# Tuning a nanobody against a nucleotidyl transferase domain

The target is a polymerase nucleotidyl transferase domain-containing protein from Acidobacteriota, possibly just one domain of it. The site spans helices, strands and loops, mixing hydrophobic and charged side chains.

Target sequence: MQDFILAKRAEIADLCRKHHVRRLSIFGSAVRGDFDPATSDIDLLVEFSPQQVSGYSKNFWALEDSIVRLFGRKVDLIAEGSIKNPYILRRIQEQRQQLYAA

Starting nanobody (VHH), 122 residues: QVQLQESGGGLVQAGGSLRLSCAVSGSIIDINLMGWYRQAPGKQREFVASIFSNGITAYRDSVKGRFTISRDNAKNTVYLQMNSLKPEDTAVYYCNARGFTSVRPLRVHNYWGQGTQVTVSS

Co-folded model of the target and the binder:
């Protein structure tokens, strides 16, 4: 996992608590070692607390916007339950690293 | 290649309705999130509506109650029903899809359509 992400772990945890995140994980180039500081996005996988039915979308977009501001680069947030393809699920599971757990 | 094709734009009088469609074709194999954005001349692109693969939706406050987003997962198509249109809704509307292809290395892809013009006359 890239050092600039680790350096912000406390701020990430604060945002996750504010937005009722149960688990936040990182995958993609930021964990594989092929991250390009000039061009790469940050790929994140989020699971919200089960009781967040009515606030789900608001927390999703607010969390993404807040992490974009925190790092000053594009963040692609993916809801963990939205991935249906088994091949994609397997590939993510092989490389994902946890950033936060409630 | 992944292509997003918007349709359904046009000229309408204030108070009228339009239905936008966006079909996603190509090598995308998991579409997690689809949405609509808009851009008026000289302004930044702004969020309009989104829909997750599980059906949860979100709307910009100024369109809430007037616009409805829906998706047909079997057709990889998203729709935007726009009712009670106002002149301030005039913009180019862009479809967006966020998801994955089978191409390595694994990463999230964001795809954009070319846009469809919506013009609301007073």
């Amino acid at each position: 996992m890239q050092d600039f992400i680790l350096a912000k772990r406390a701020e990430i945890a604060d945002l996750c608590r504010k937005h009722h995140v149960r688990r936040l994980s990182i995958f993609g180039s930021a964990v594989r070692g092929d991250f390009d500081p000039a061009t790469s996005d940050i790929d994140l996988l989020v699971e919200f607390s089960p009781q967040q039915v009515s606030g789900y979308s608001k927390n999703f977009w607010a969390l993404e916007d807040s992490i974009v501001r925190l790092f000053g680069r594009k963040v692609d947030l993916i809801a963990e339950g939205s991935i249906k393809n088994p091949y994609i699920l397997r590939r993510i599971q092989e490389q994902r690293q946890q950033l936060y757990a409630a | 290649q992944v292509q997003l094709q918007e349709s359904g734009g046009g000229l309408v009088q204030a108070g009228g309705s339009l239905r936008l469609s966006c079909a996603v074709s190509g090598s995308i194999i998991d579409i997690n999130l689809m949405g609509w954005y808009r851009q008026a001349p000289g302004k930044q692109r702004e969020f309009v509506a989104s829909i997750f693969s599980n059906g949860i939706t979100a709307y910009r406050d100024s369109v809430k109650g007037r616009f409805t987003i829906s998706r047909d997962n079997a057709k990889n198509t998203v729709y935007l029903q726009m009712n009670s249109l106002k002149p301030e809704d005039t913009a180019v509307y862009y479809c967006n899809a966020r998801g994955f292809t089978s191409v390595r290395p694994l990463r999230v892809h964001n795809y954009w359509g070319q846009g469809t013009q919506v013009t609301v006359s007073s």

Numbering runs sequentially along each chain, not by an antibody scheme, and residues are the binder's unless called the target's. All structures here are predicted, and the binding outcomes are computed from them rather than measured. Each variant is built on and compared with the template, the best design so far.

## CDR1 and the CDR3 loop

Is L33→E/R104→E a stronger binder, a weaker one, or no different? Far weaker, by prediction. L33 rests against target F60 and W61, whereas glutamate only grazes the tryptophan. Position 104 sheds its like-charge encounter with target R91 but finds no steady partner. A charge on the aromatic patch is a plausible cause, though neither mutation is isolated.

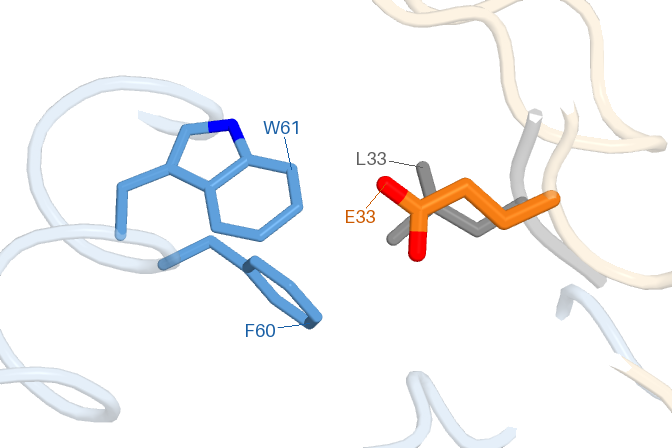
L33→E beside target F60 and W61, with the old side chain gray, the new one orange and target residues blue. Dashes in these pictures mark polar contacts in a single prediction; the text goes by what most predictions agree on, which may be fewer bonds.

How would R104→L change the interaction? It likely wouldn't, as predicted binding is about the same. Leucine lies against target R91 in place of a like charge, so that repulsion seems to cost little.

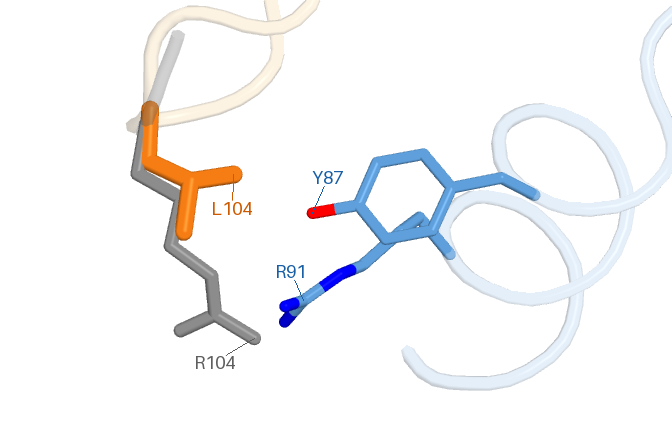
R104→L with target Y87 and R91.

Which way does affinity move with F100→D/V108→K? Sharply downward, in the prediction. F100 nestles among target F27, I78, I83, I88 and I92, and V108 covers target F27, D43, D76 and I78. The variant has no reliable pose to inspect, but charges probably suit this largely hydrophobic surface poorly.

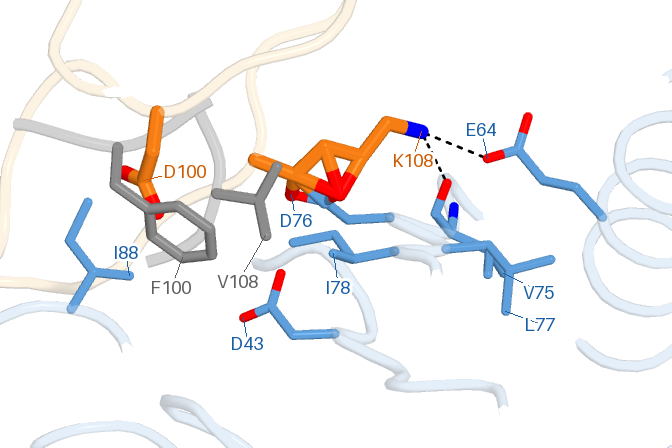
F100→D/V108→K with target residues including D43, D76, I78 and I88.

Does T101→L count as stronger, weaker or unchanged? Weaker, as modelled. Threonine brushes target I88, while leucine holds no steady contact. F100 loses target I92, but V103 and L106 gain packing, so the contacts give no clear explanation.

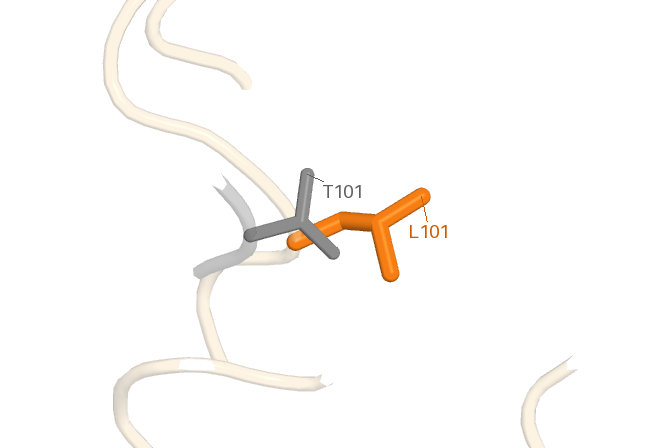
T101→L, with no target residue near enough to draw.

What would P105→R do to the interaction? Little, according to the prediction. Proline leans on target R32. Arginine makes a backbone hydrogen bond to that residue and a salt bridge to target D34, but brings like charges together, and L106 loses its own bond to target R32. These effects may cancel.

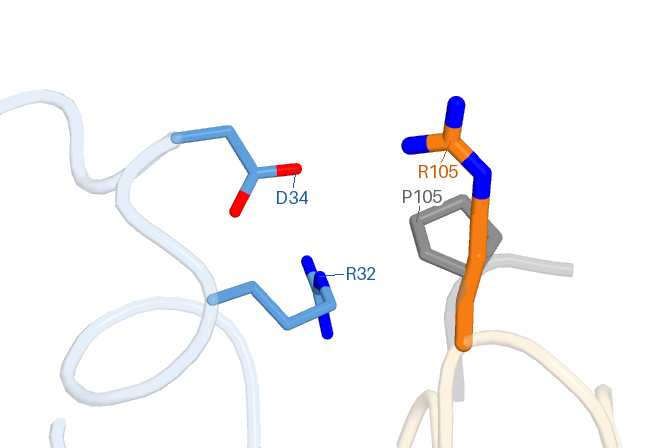
P105→R with target R32 and D34.

Where does affinity go with R104→Y/P105→T/L106→W? Predicted affinity falls a long way. L106 fits against target F27, R91 and I92, whereas tryptophan meets target R32, R91 and Q95. Tyrosine finds no lasting partner, and threonine only skims target R32. Tryptophan may be too bulky for leucine's place, though any of the three could contribute.

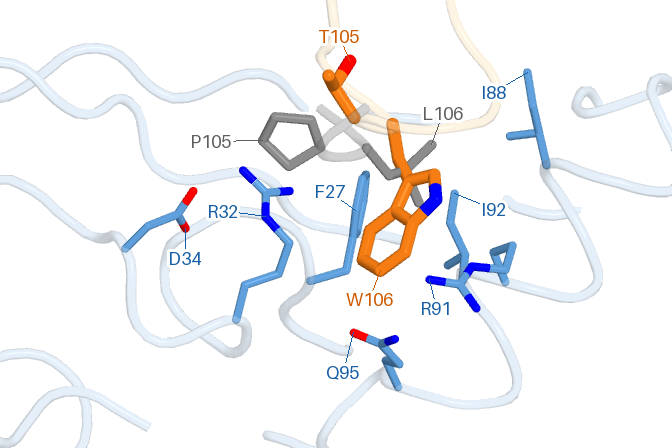
P105→T/L106→W with target residues including F27, R32, R91, I92 and Q95.

## Around the target's strands and adjoining loop

Would you class S53→R/L106→T/V108→G as stronger, weaker or unchanged? It is predicted to be much weaker, with no dependable pose. In the template, S53 hydrogen-bonds to the backbone of target S82, and L106 and V108 both touch target F27. Trimming those hydrophobic side chains probably removes support, though the arginine's share is unknown.

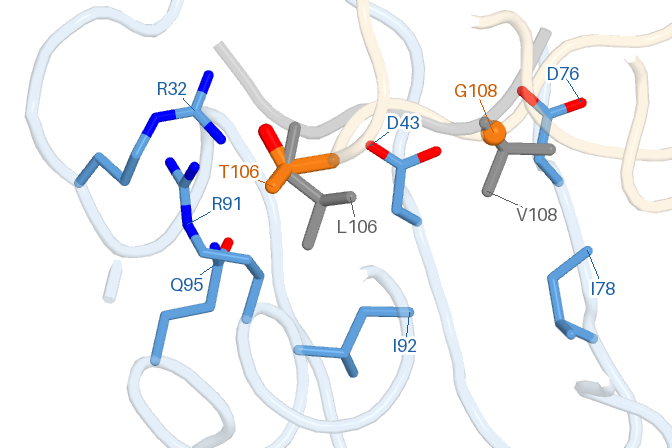
L106→T/V108→G with target residues including D43, D76, I78, R91 and I92.

How would L33→Y/R104→L/V108→R alter the interaction? It is expected to weaken it greatly. Tyrosine keeps target W61 but loses target F60. R108 forms a salt bridge with target D76 while giving up target F27 and D43. Since R104→L alone is neutral, suspicion falls on the other two mutations.

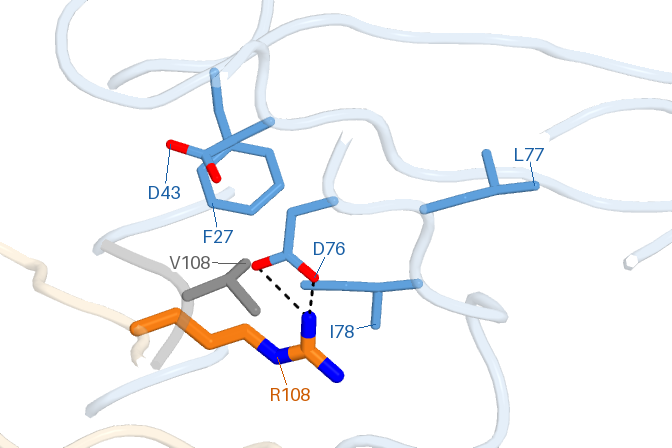
V108→R with target F27, D43, D76, L77 and I78.

In which direction does N54→T/R107→K move affinity? Upward, by prediction, and this variant becomes the template. N54 has no steady contact, but threonine settles against target S82. Position 107 only grazes target D43 either way. The new packing may explain the gain, although neither mutation is tested alone.

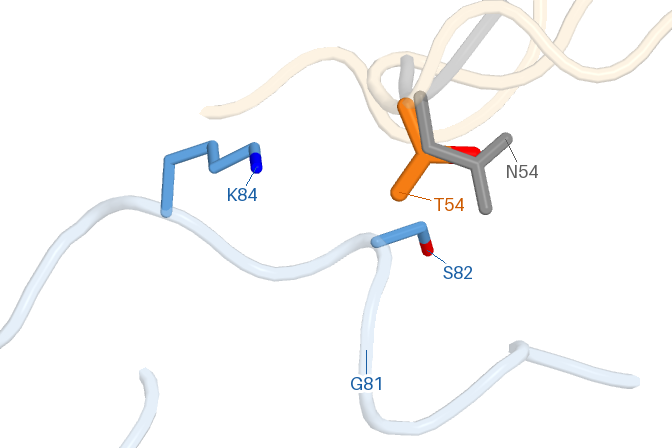
N54→T with target G81, S82 and K84.

Is N32→W/L33→Y stronger, weaker or the same? Weaker, as computed. Tryptophan extends position 32's reach from target I78 to target F60, L77 and S82, but Y33 again misses target F60. Hydrogen bonds from T57 to target S57 and from R98 to target L77 also vanish, suggesting that the larger rings displace their neighbours.

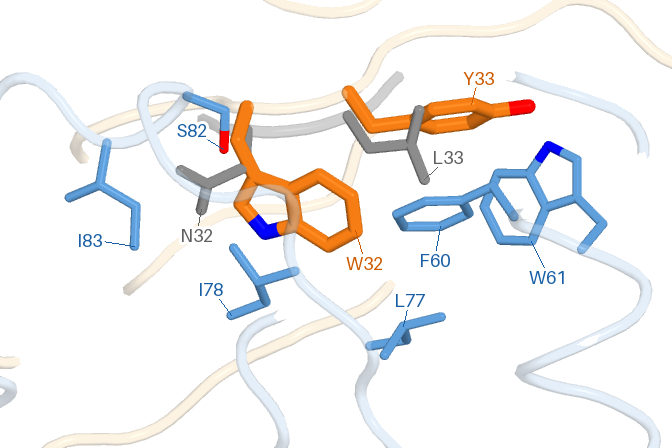
N32→W/L33→Y with target F60, W61, L77, I78, S82 and I83.

## Along the target's helices

How would T101→I affect the interaction? Predicted binding hardly changes. The faint touch on target I88 disappears. V103 gains target Y87 and R91 while F100 loses target I83 and I92, perhaps an even trade.

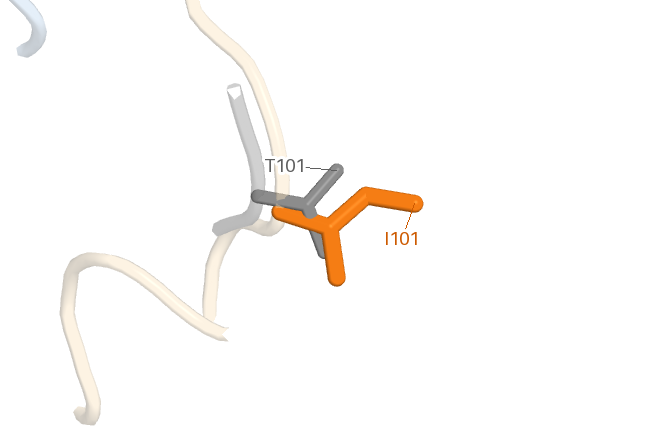
T101→I, with no target residue within drawing range.

Which way does L106→M/N110→T take affinity? Downward, as modelled. Methionine keeps target R91 and I92 but loses target F27 and the backbone hydrogen bond to target R32. Threonine preserves the bond to target D76. The contacts point toward position 106 without proving it responsible.

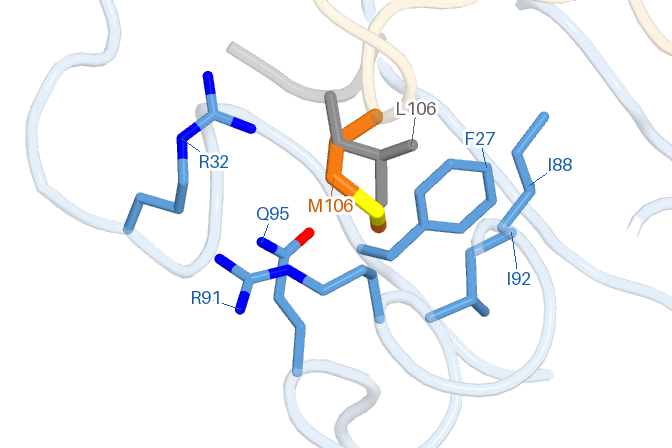
L106→M with target F27, R32, I88, R91, I92 and Q95.

Where does A58→I belong: stronger, weaker or unchanged? Stronger, by prediction, and it joins the template. Alanine scarcely reaches target S57 and W61, whereas isoleucine lies across target Y56, S57, F60 and W61. Framework residue F47 also meets target W61. Better coverage of this aromatic patch apparently outweighs some lost packing at F100.

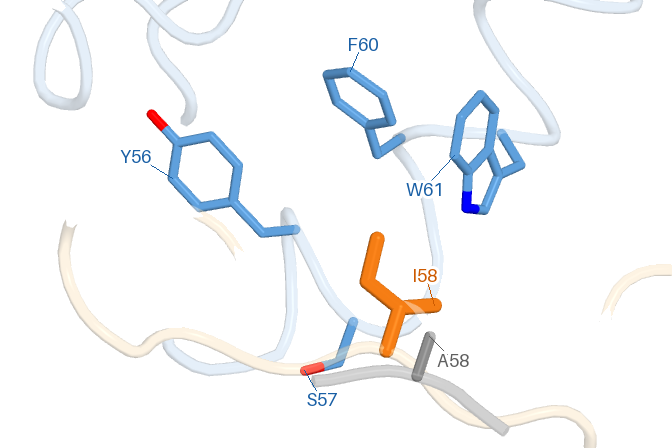
A58→I with target Y56, S57, F60 and W61.

## The hydrophobic surface around target F27 and I78

What would F100→P do to the interaction? It would weaken it severely, the prediction says. In this template the ring touches target F27 and I88, and the proline variant cannot be placed with confidence. Proline removes the aromatic surface and constrains the backbone, and either could matter.

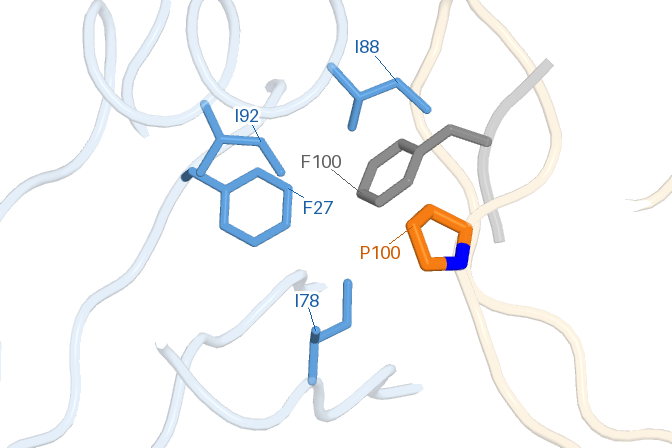
F100→P with target F27, I78, I88 and I92.

Where does affinity move with N32→S/T101→I/R104→E? Upward, as computed, and all three enter the template. Serine keeps asparagine's packing against target I78 and S82 but drops a hydrogen bond to target A79. I101 brushes target I88, and E104 ends the like-charge encounter with target R91 without making steady contact. F100 regains target I78, I83 and I92, which may explain the gain, but no single mutation can take credit.

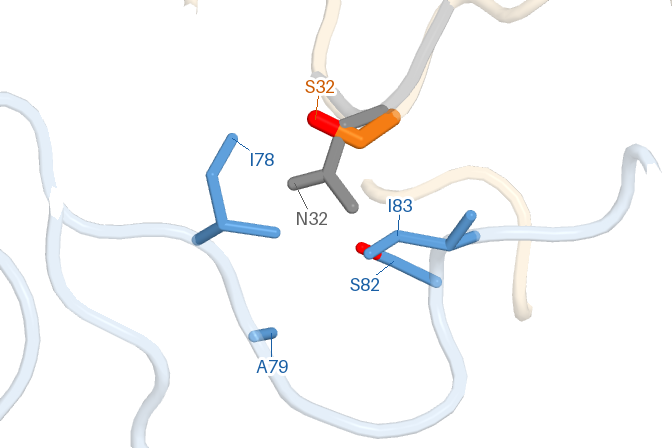
N32→S with target I78, A79, S82 and I83.

Does F100→L/L106→F make a stronger binder, a weaker one, or neither? A far weaker one, in the prediction. L100 loses target I78 and I92, while F106 gains target F27 and I88, and E104 forms a salt bridge with target R91. Farther off, F47 loses target W61 and I58 loses target F60. Swapping the ring's position seems to disturb the wider fit.

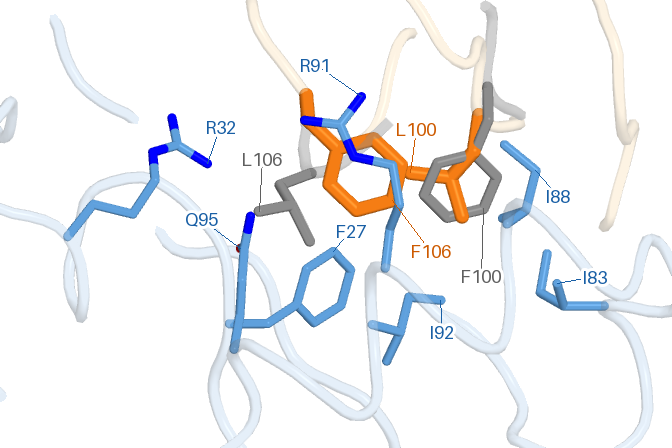
F100→L/L106→F with target residues including F27, I83, I88, R91 and I92.

## The whole interface

The best design carries N32→S/N54→T/A58→I/T101→I/R104→E/R107→K. Its interface is confidently modelled, and its predicted binding is far better than the start's.

Final sequence: QVQLQESGGGLVQAGGSLRLSCAVSGSIIDISLMGWYRQAPGKQREFVASIFSTGITIYRDSVKGRFTISRDNAKNTVYLQMNSLKPEDTAVYYCNARGFISVEPLKVHNYWGQGTQVTVSS

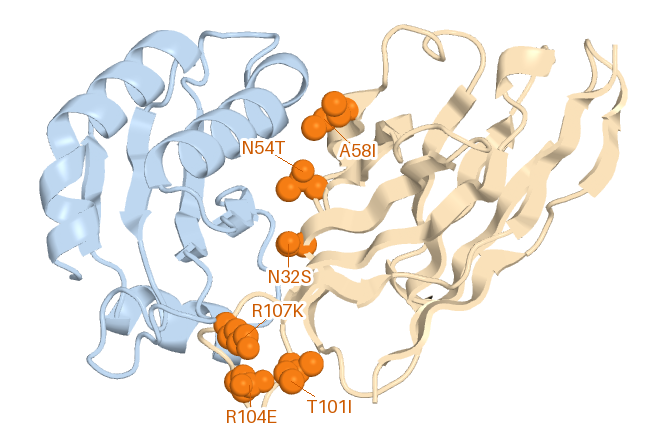
The final complex, with the target pale blue, the binder pale orange and side chains that differ from the start as orange spheres.

What does this target want from a binder? The predictions favor well-fitted hydrophobic side chains on two surfaces. L33, F47, F52, I56 and I58 cover the patch formed by target Y56, F60 and W61, with isoleucine at 58 the only gain traced to a single mutation. In CDR3, aromatic F100 and aliphatic L106 and V108 cover the region around target F27, I78 and I92. Around these, the favored design keeps hydrogen bonds from D30, S53 and N110, salt bridges from R98 to target E64 and D76, and small polar residues at 32 and 54.

Positions 104 and 105 tolerate some change, while 101 accepts isoleucine better than leucine. The predictions discourage replacing L33, F100, L106 or V108, whether by adding charge or changing size. Every variant that does so fares worse, even when it gains a salt bridge, although only F100 is ever mutated alone.